The target is the cytotoxic translational repressor of a toxin-antitoxin stability system from Methanomicrobiales.

Target sequence: MKVNIDRRALQYVNDLPEKDRRIVKQHLLKLEDPYTAPDVELLQNGHCRMHIAHSYTAFFDVMPGGIVNILEVMTIEEAHKRYKRFGK

Starting nanobody, numbered sequentially along its chain: EVQLVESGGGLVQPGGSLRLSCAASGRISGIASMGWFRQAPGQEREFVALIGVKIDLEDYSDSAKGRFTISRDNAKNTVYLQMNSLKPEDTGVYFCAARDYGKNGRNYWGQGTQVTVSS

Predicted complex (target, then binder):
Amino acid sequence: MKVNIDRRALQYVNDLPEKDRRIVKQHLLKLEDPYTAPDVELLQNGHCRMHIAHSYTAFFDVMPGGIVNILEVMTIEEAHKRYKRFGK
Amino acid sequence: EVQLVESGGGLVQPGGSLRLSCAASGRISGIASMGWFRQAPGQEREFVALIGVKIDLEDYSDSAKGRFTISRDNAKNTVYLQMNSLKPEDTGVYFCAARDYGKNGRNYWGQGTQVTVSS
Repeated sequence: MKVNIDRRALQYVNDLPEKDRRIVKQHLLKLEDPYTAPDVELLQNGHCRMHIAHSYTAFFDVMPGGIVNILEVMTIEEAHKRYKRFGK
Repeated sequence: EVQLVESGGGLVQPGGSLRLSCAASGRISGIASMGWFRQAPGQEREFVALIGVKIDLEDYSDSAKGRFTISRDNAKNTVYLQMNSLKPEDTGVYFCAARDYGKNGRNYWGQGTQVTVSS
């Protein structure tokens, strides 16, 4: 699938410490095939979530036409604080 | 399987430049990313750079950032590492690596090319 990433999400990832940055980028590359990517969950609101190395969460959409849009990347702790109203 | 062939290593003075190449062949359709690692004698192999094959995503080690540039030639299935402002601490064997898709993705390694930065 074609994978797009939001500019601010990419900047967040680029600003991570080297070890975390590499791990997160390696996982985001797997979203070209979101159906085989590890630790992916479809949320009740229709968005998808991928947990990365027990530390980070990526939120993304699988769109018609074989497109994946990566919307946000943050720590799991930040996601809990901001988006407690997200479904599982 | 996937075969990786590196070239472009050599001896260069401090401040010089080298361009490494890595050509991939075999069952390459499943490769998600390619990259470079290096190893000095008595040291662990360390990450240098990676590039996504099908998405526009790059990463560099902090020591490479600003001096090295990874790039890809899709037509030749070849990845390049342009190394500028080389320092003696960049000396080592540089290995090309490729990673396939999936949860249990496999890493493939080239045999390495020697880079020596010495006055």

All structures and binding outcomes here come from computation rather than measurement.

## Design 1: I55G, L57R

Give me a call on I55G with L57R: keep, cut, or indifferent? Cut; predicted binding worsens sharply. In the parent, our starting nanobody, both CDR2 residues rest against target L29, with I55 also reaching target V3 and L57 target K25. The variant has no reliable pose, plausibly because glycine removes one hydrophobic side chain while arginine brings positive charge beside a lysine.

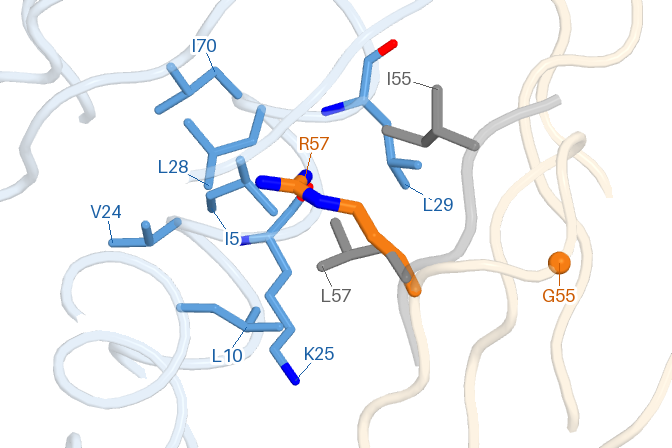
I55G and L57R overlaid on the parent's pose near target I5, K25 and L29, with old side chains gray, new ones orange and target residues blue. These views use one predicted model apiece and draw its polar contacts as dashes; the text goes by what most predictions agree on, which may be fewer bonds.

## Design 2: G52V, G102K

Does the G52V, G102K variant show enhanced affinity over the parent? No, predicted affinity is greatly diminished. G52 in CDR2 only grazes target L29, as G102 in CDR3 does target K30, yet no convincing complex forms without them. Valine may crowd the interface, or lysine may repel K30.

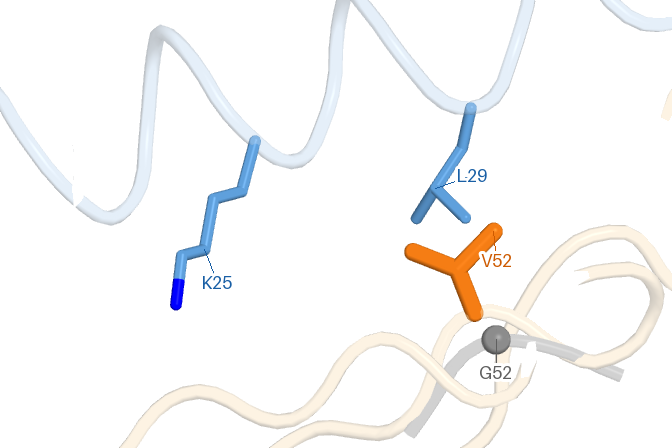
G52V overlaid on the parent's pose beside target K25 and L29.

## Design 3: A32N, K54R, L57H

Do A32N, K54R and L57H impair binding? Yes, modelled binding is severely impaired, and the pose becomes uncertain. Arginine could in principle preserve K54's salt bridge to target E32. Suspicion therefore falls more on the other two, which put polar groups where A32 of CDR1 brushes, and L57 presses against, the target's hydrophobic L29.

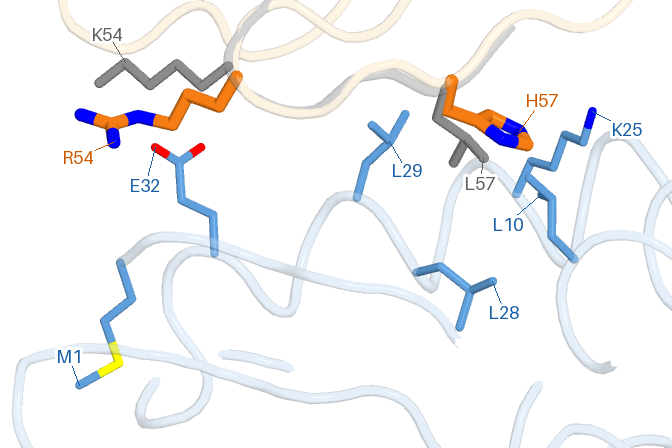
L57H and K54R overlaid on the parent's pose near target K25, L29 and E32.

## Design 4: R99H

Keep, cut, or indifferent on R99H alone? Cut; computed binding is far worse. R99 in CDR3 sits near target K30, so you might expect removing a like charge to help. Instead, the histidine variant cannot be placed with confidence, and the contacts do not explain why.

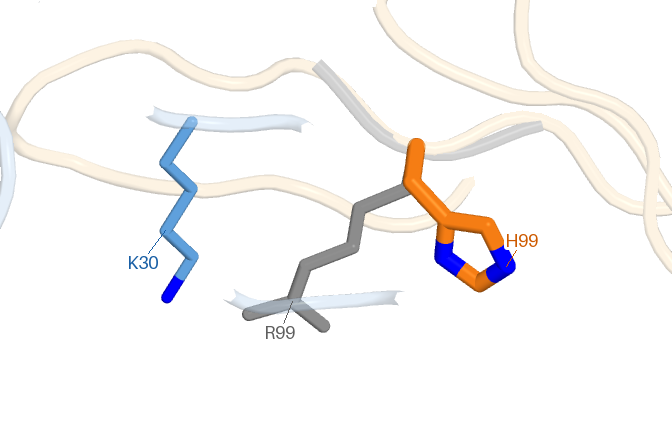
R99H overlaid on the parent's pose beside target K30.

## Design 5: A32I, R99H, R106F

Does combining A32I, R99H and R106F enhance affinity? Yes, predicted affinity is greatly enhanced, and this becomes the parent. Where alanine hardly reached target L29, I32 nestles against L29, K30 and E32. H99 lightly touches target Q26 and K30, and F106 skims Q26, whereas R106 had no steady partner. Elsewhere, binder L50 gains packing with target R22, L57 with target I5, and Y101 adds a hydrogen bond to the target's K30 backbone.

More hydrophobic packing and less positive charge plausibly suit this basic helix. Since R99H alone does badly, the gain needs at least one of its companions, but we cannot say which.

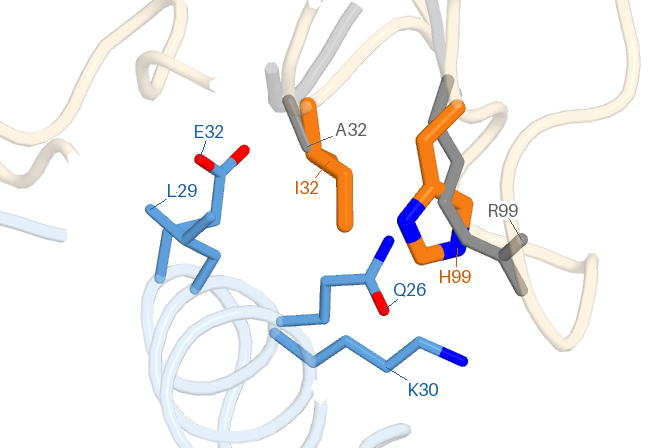
A32I and R99H with target Q26, L29, K30 and E32.

## Design 6: I55S, Y101Q

Do I55S and Y101Q impair binding? Yes, predicted binding falls steeply. I55 covers target V3, L29 and E32, while serine retains only V3. Y101 lies against target K30, D33 and T36 and hydrogen bonds along that stretch, while glutamine finds no lasting contact. Binder L57 also slips off target I5 and K25, suggesting that the whole interface loosens.

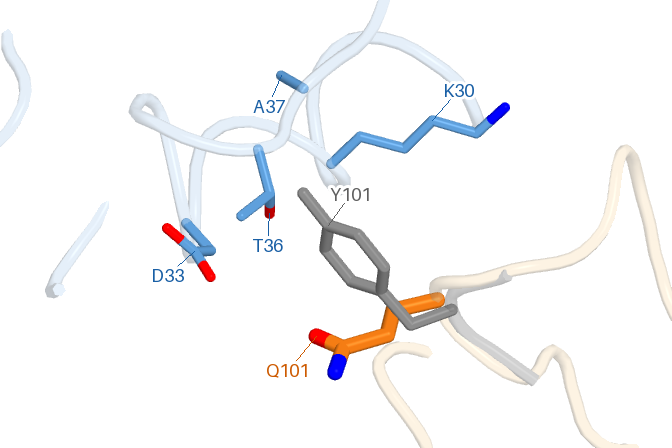
Y101Q with target K30, D33, T36 and A37.

## Design 7: L57Y, D59Q

What is your call on L57Y with D59Q? Cut; modelled binding is much weaker, with no dependable pose. In the parent's CDR2, L57 fits against target I5, K25 and L29, and D59 forms salt bridges with target R21 and K25. Tyrosine may be too bulky, and glutamine lacks the charge for those bridges.

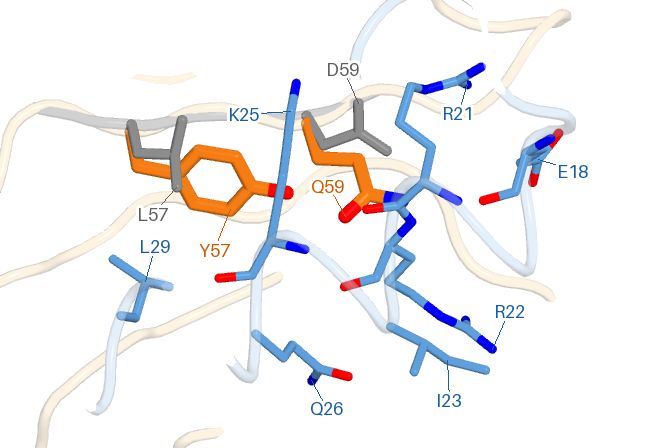
L57Y and D59Q overlaid on the parent's pose near target R21, K25 and L29.

## Design 8: D59T, Y101R

Does the D59T, Y101R variant bind more tightly than the parent? No, computed affinity is far lower, and the pose is unresolved. Threonine cannot replace D59's charge pairing with target R21 and K25, and arginine replaces a ring that contacts target K30, D33 and T36. This design cannot separate the two effects.

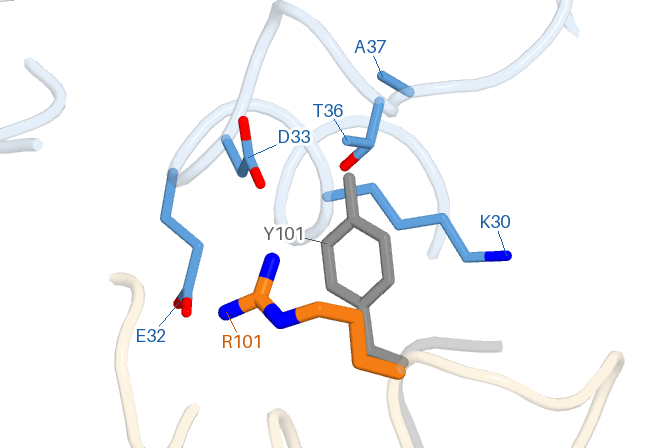
Y101R overlaid on the parent's pose near target K30, E32, D33 and T36.

## Design 9: L57D, G105N

Is binding impaired by L57D with G105N? Yes, the predicted loss is large, and no trustworthy pose emerges. G105 in CDR3 only brushes target Q26, whereas L57 is tucked against target I5, K25 and L29. Burying aspartate's charge in that largely hydrophobic spot seems the likelier cost.

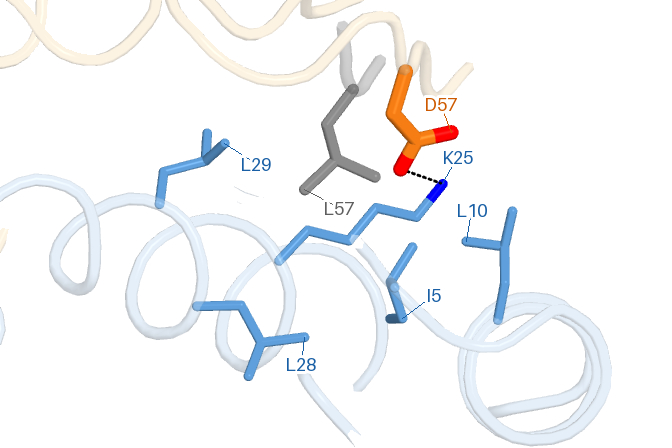
L57D with target I5, L10, K25, L28 and L29.

## Design 10: D59W, F106R

Would you keep D59W with F106R, cut it, or shrug? Cut; expected binding worsens greatly, and the placement is uncertain. Tryptophan puts a large neutral ring where D59 pairs with target R21 and K25. Restoring arginine where F106 skims target Q26 also adds positive charge, which this basic surface may resist.

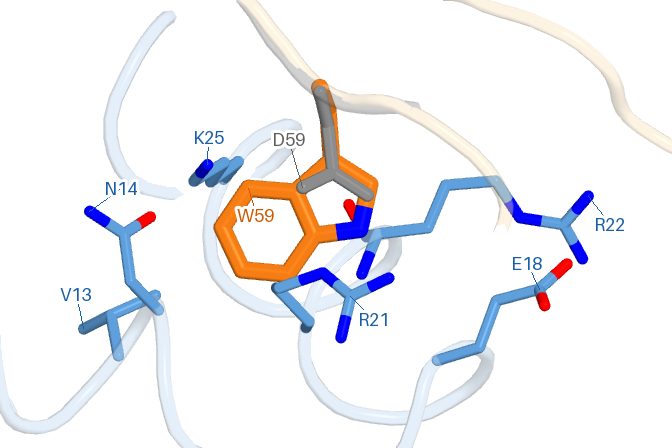
D59W overlaid on the parent's pose near target E18, R21, R22 and K25.

## Design 11: I32W, D59Y, Y101K

Do I32W, D59Y and Y101K together enhance affinity? No, predicted affinity drops heavily, with no credible pose. Three sets of contacts are disturbed at once: I32's packing around target L29, D59's bridges to target R21 and K25, and Y101's hydrogen bonds around target D33. Any of these could contribute.

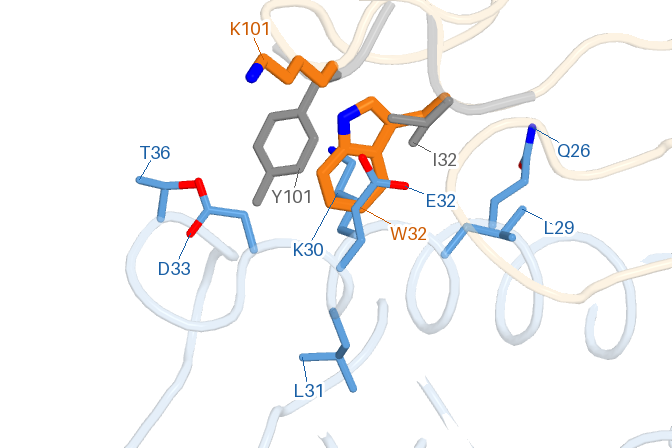
Y101K and I32W overlaid on the parent's pose near target L29, K30, E32 and D33.

## Design 12: I55W

Does I55W impair binding? Yes, modelled binding is badly impaired. Isoleucine fits against target V3, L29 and E32, while tryptophan leaves the binder without a settled pose. Because this substitution comes alone, we learn that being hydrophobic is not enough at position 55; the ring is probably too large.

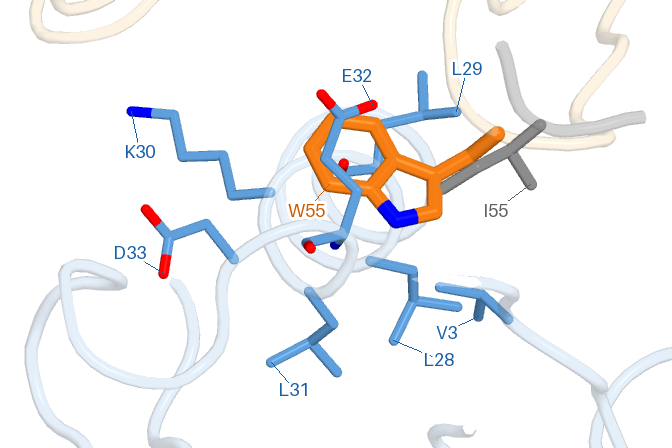
I55W overlaid on the parent's pose near target V3, L29 and E32.

## Design 13: N104E

Give me a call on N104E: keep, cut, or indifferent? Keep; predicted binding improves, and E104 joins the parent. The CDR3 asparagine has no steady target contact, and glutamate only grazes target Q26, H27 and K30. Such light contacts explain little, but attraction to the positively charged helix could act without a salt bridge.

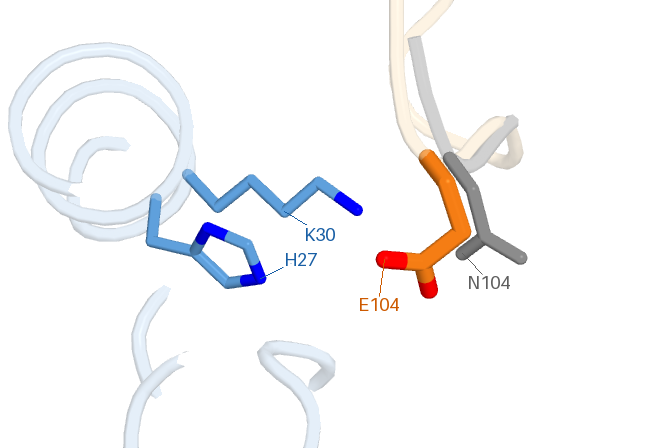
N104E with target H27 and K30.

## Design 14: Y101R, G105D

Does the Y101R, G105D variant show enhanced affinity? Yes, computed affinity is enhanced, and both substitutions enter the parent. R101 trades tyrosine's network with target K30, D33, T36 and A37 for packing and a salt bridge with target E32. Where glycine merely brushed target Q26, D105 hydrogen bonds to it and forms a salt bridge with target R22.

Either new charge pair could drive the gain. Recall that Y101R also appears in design 8: D59T now looks the likelier culprit there, although the parents differ.

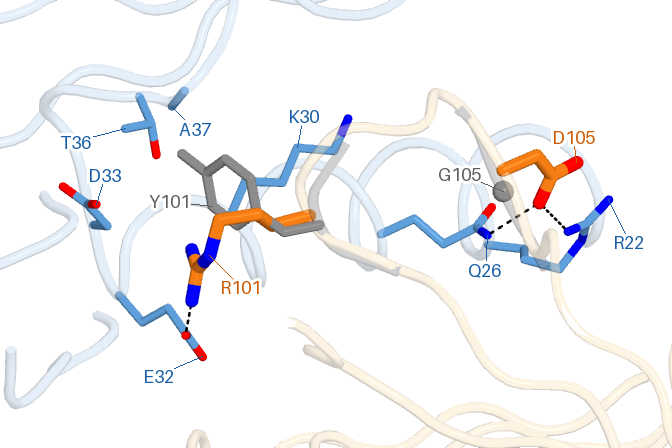
Y101R and G105D with target R22, Q26, E32, D33 and T36.

## Design 15: H99L, D105N

Do H99L and D105N impair binding? No; predicted binding is left about intact, and the parent stays. N105 loses the bridge to target R22 and the hydrogen bond to target Q26. However, L99 packs against Q26 more fully than histidine did, binder F106 closes onto it too, and binder R101 and E104 gain backbone hydrogen bonds. The gains may offset the losses.

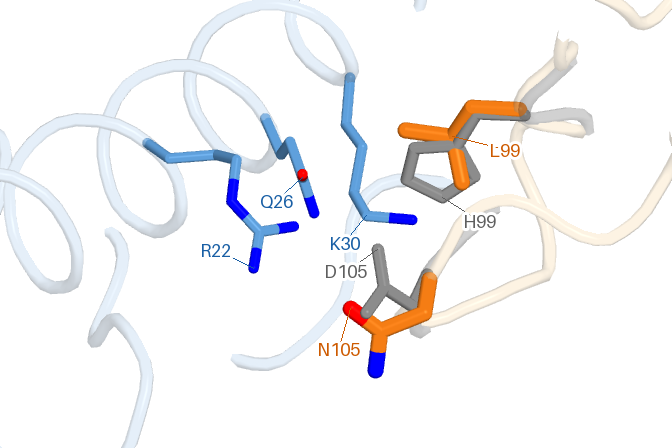
D105N and H99L with target R22, Q26 and K30.

## Design 16: K54G, D105N

Keep, cut, or indifferent on K54G with D105N? Indifferent; modelled binding is roughly flat, so neither is carried forward. G54 gives up the salt bridge to target E32, and N105 loses the one to target R22 while still hydrogen bonding to Q26. Binder D62 also stops packing against target E18. Neither bridge seems essential, perhaps because water competes well for surface charges.

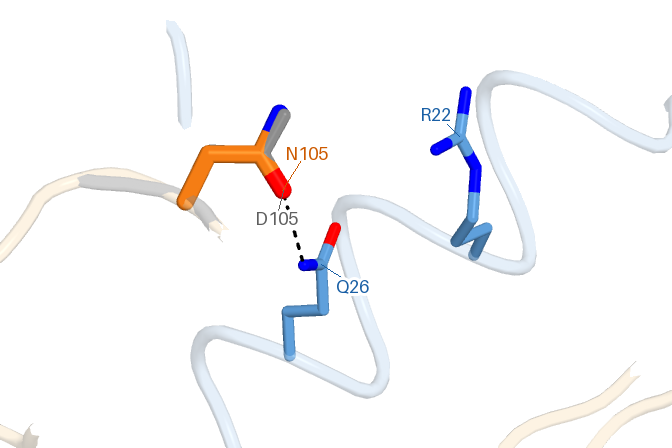
D105N with target R22 and Q26.

## Design 17: D59Y, R101S, F106Y

Is affinity enhanced by D59Y, R101S and F106Y? No, predicted affinity is much diminished, and no reliable pose remains. The substitutions remove D59's bridges to target R21 and K25 and R101's to target E32, and add a hydroxyl where F106 skims target R22 and Q26. Losing D59 again accompanies a collapse, though it is not isolated.

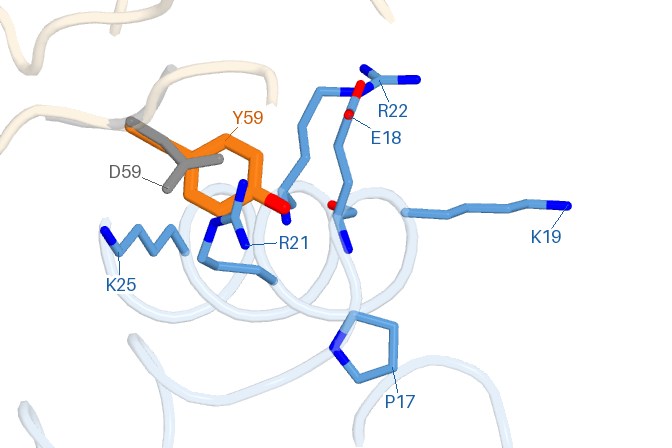
D59Y overlaid on the parent's pose near target E18, R21, R22 and K25.

## Design 18: K54N, D56V

Do K54N and D56V impair binding? No; computed binding is about the same, and the parent is unchanged. N54 replaces the salt bridge to target E32 with a hydrogen bond and packing, which seems a fair trade, while binder position 56 has no steady contact before or after. Elsewhere, F106 gains packing with target Q26 and D62 loses it with target E18.

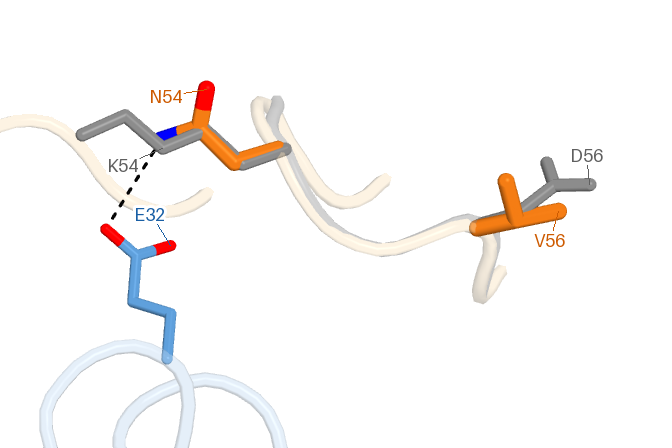
K54N and D56V with target E32.

## What the target wants

The best overall is design 14, carrying A32I, R99H, Y101R, N104E, G105D and R106F. It has a confidently modelled interface and is predicted to bind far better than the start.

Its sequence: EVQLVESGGGLVQPGGSLRLSCAASGRISGIISMGWFRQAPGQEREFVALIGVKIDLEDYSDSAKGRFTISRDNAKNTVYLQMNSLKPEDTGVYFCAAHDRGKEDFNYWGQGTQVTVSS

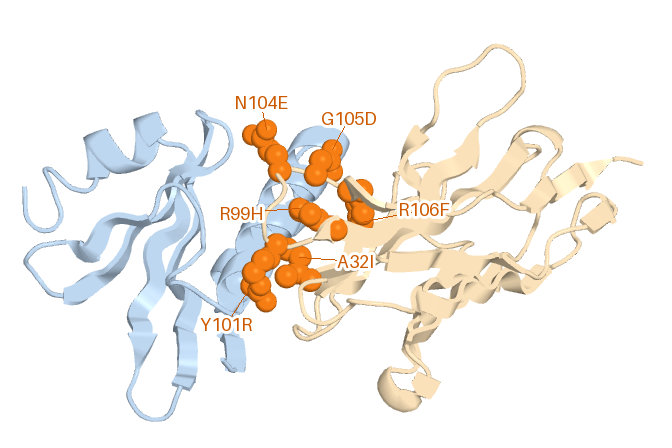
The whole final complex, with the target pale blue, the binder pale orange and side chains that differ from the start as orange spheres.

The predictions favor medium-sized aliphatic side chains around target L29: isoleucine at binder positions 32 and 55, and leucine at 57. They also favor acidic residues facing the basic helix, with D59 between target R21 and K25, E104 near target K30, and D105 beside target R22 and Q26, though asparagine can serve at 105. Binder F47 and L50 against target R22, and D62 bridging to target R21, support the interface but are never varied.

Binder position 101 can use tyrosine to reach the target's D33 loop or arginine to pair with its E32, and position 54 tolerates glycine or asparagine. Histidine at 99 is favored only in the company of I32 and F106.

The predictions argue against tryptophan at 55 and, less directly because those substitutions come in groups, against replacing D59, putting tiny or polar residues at 55 or charged or aromatic ones at 57, and enlarging both G52 and G102.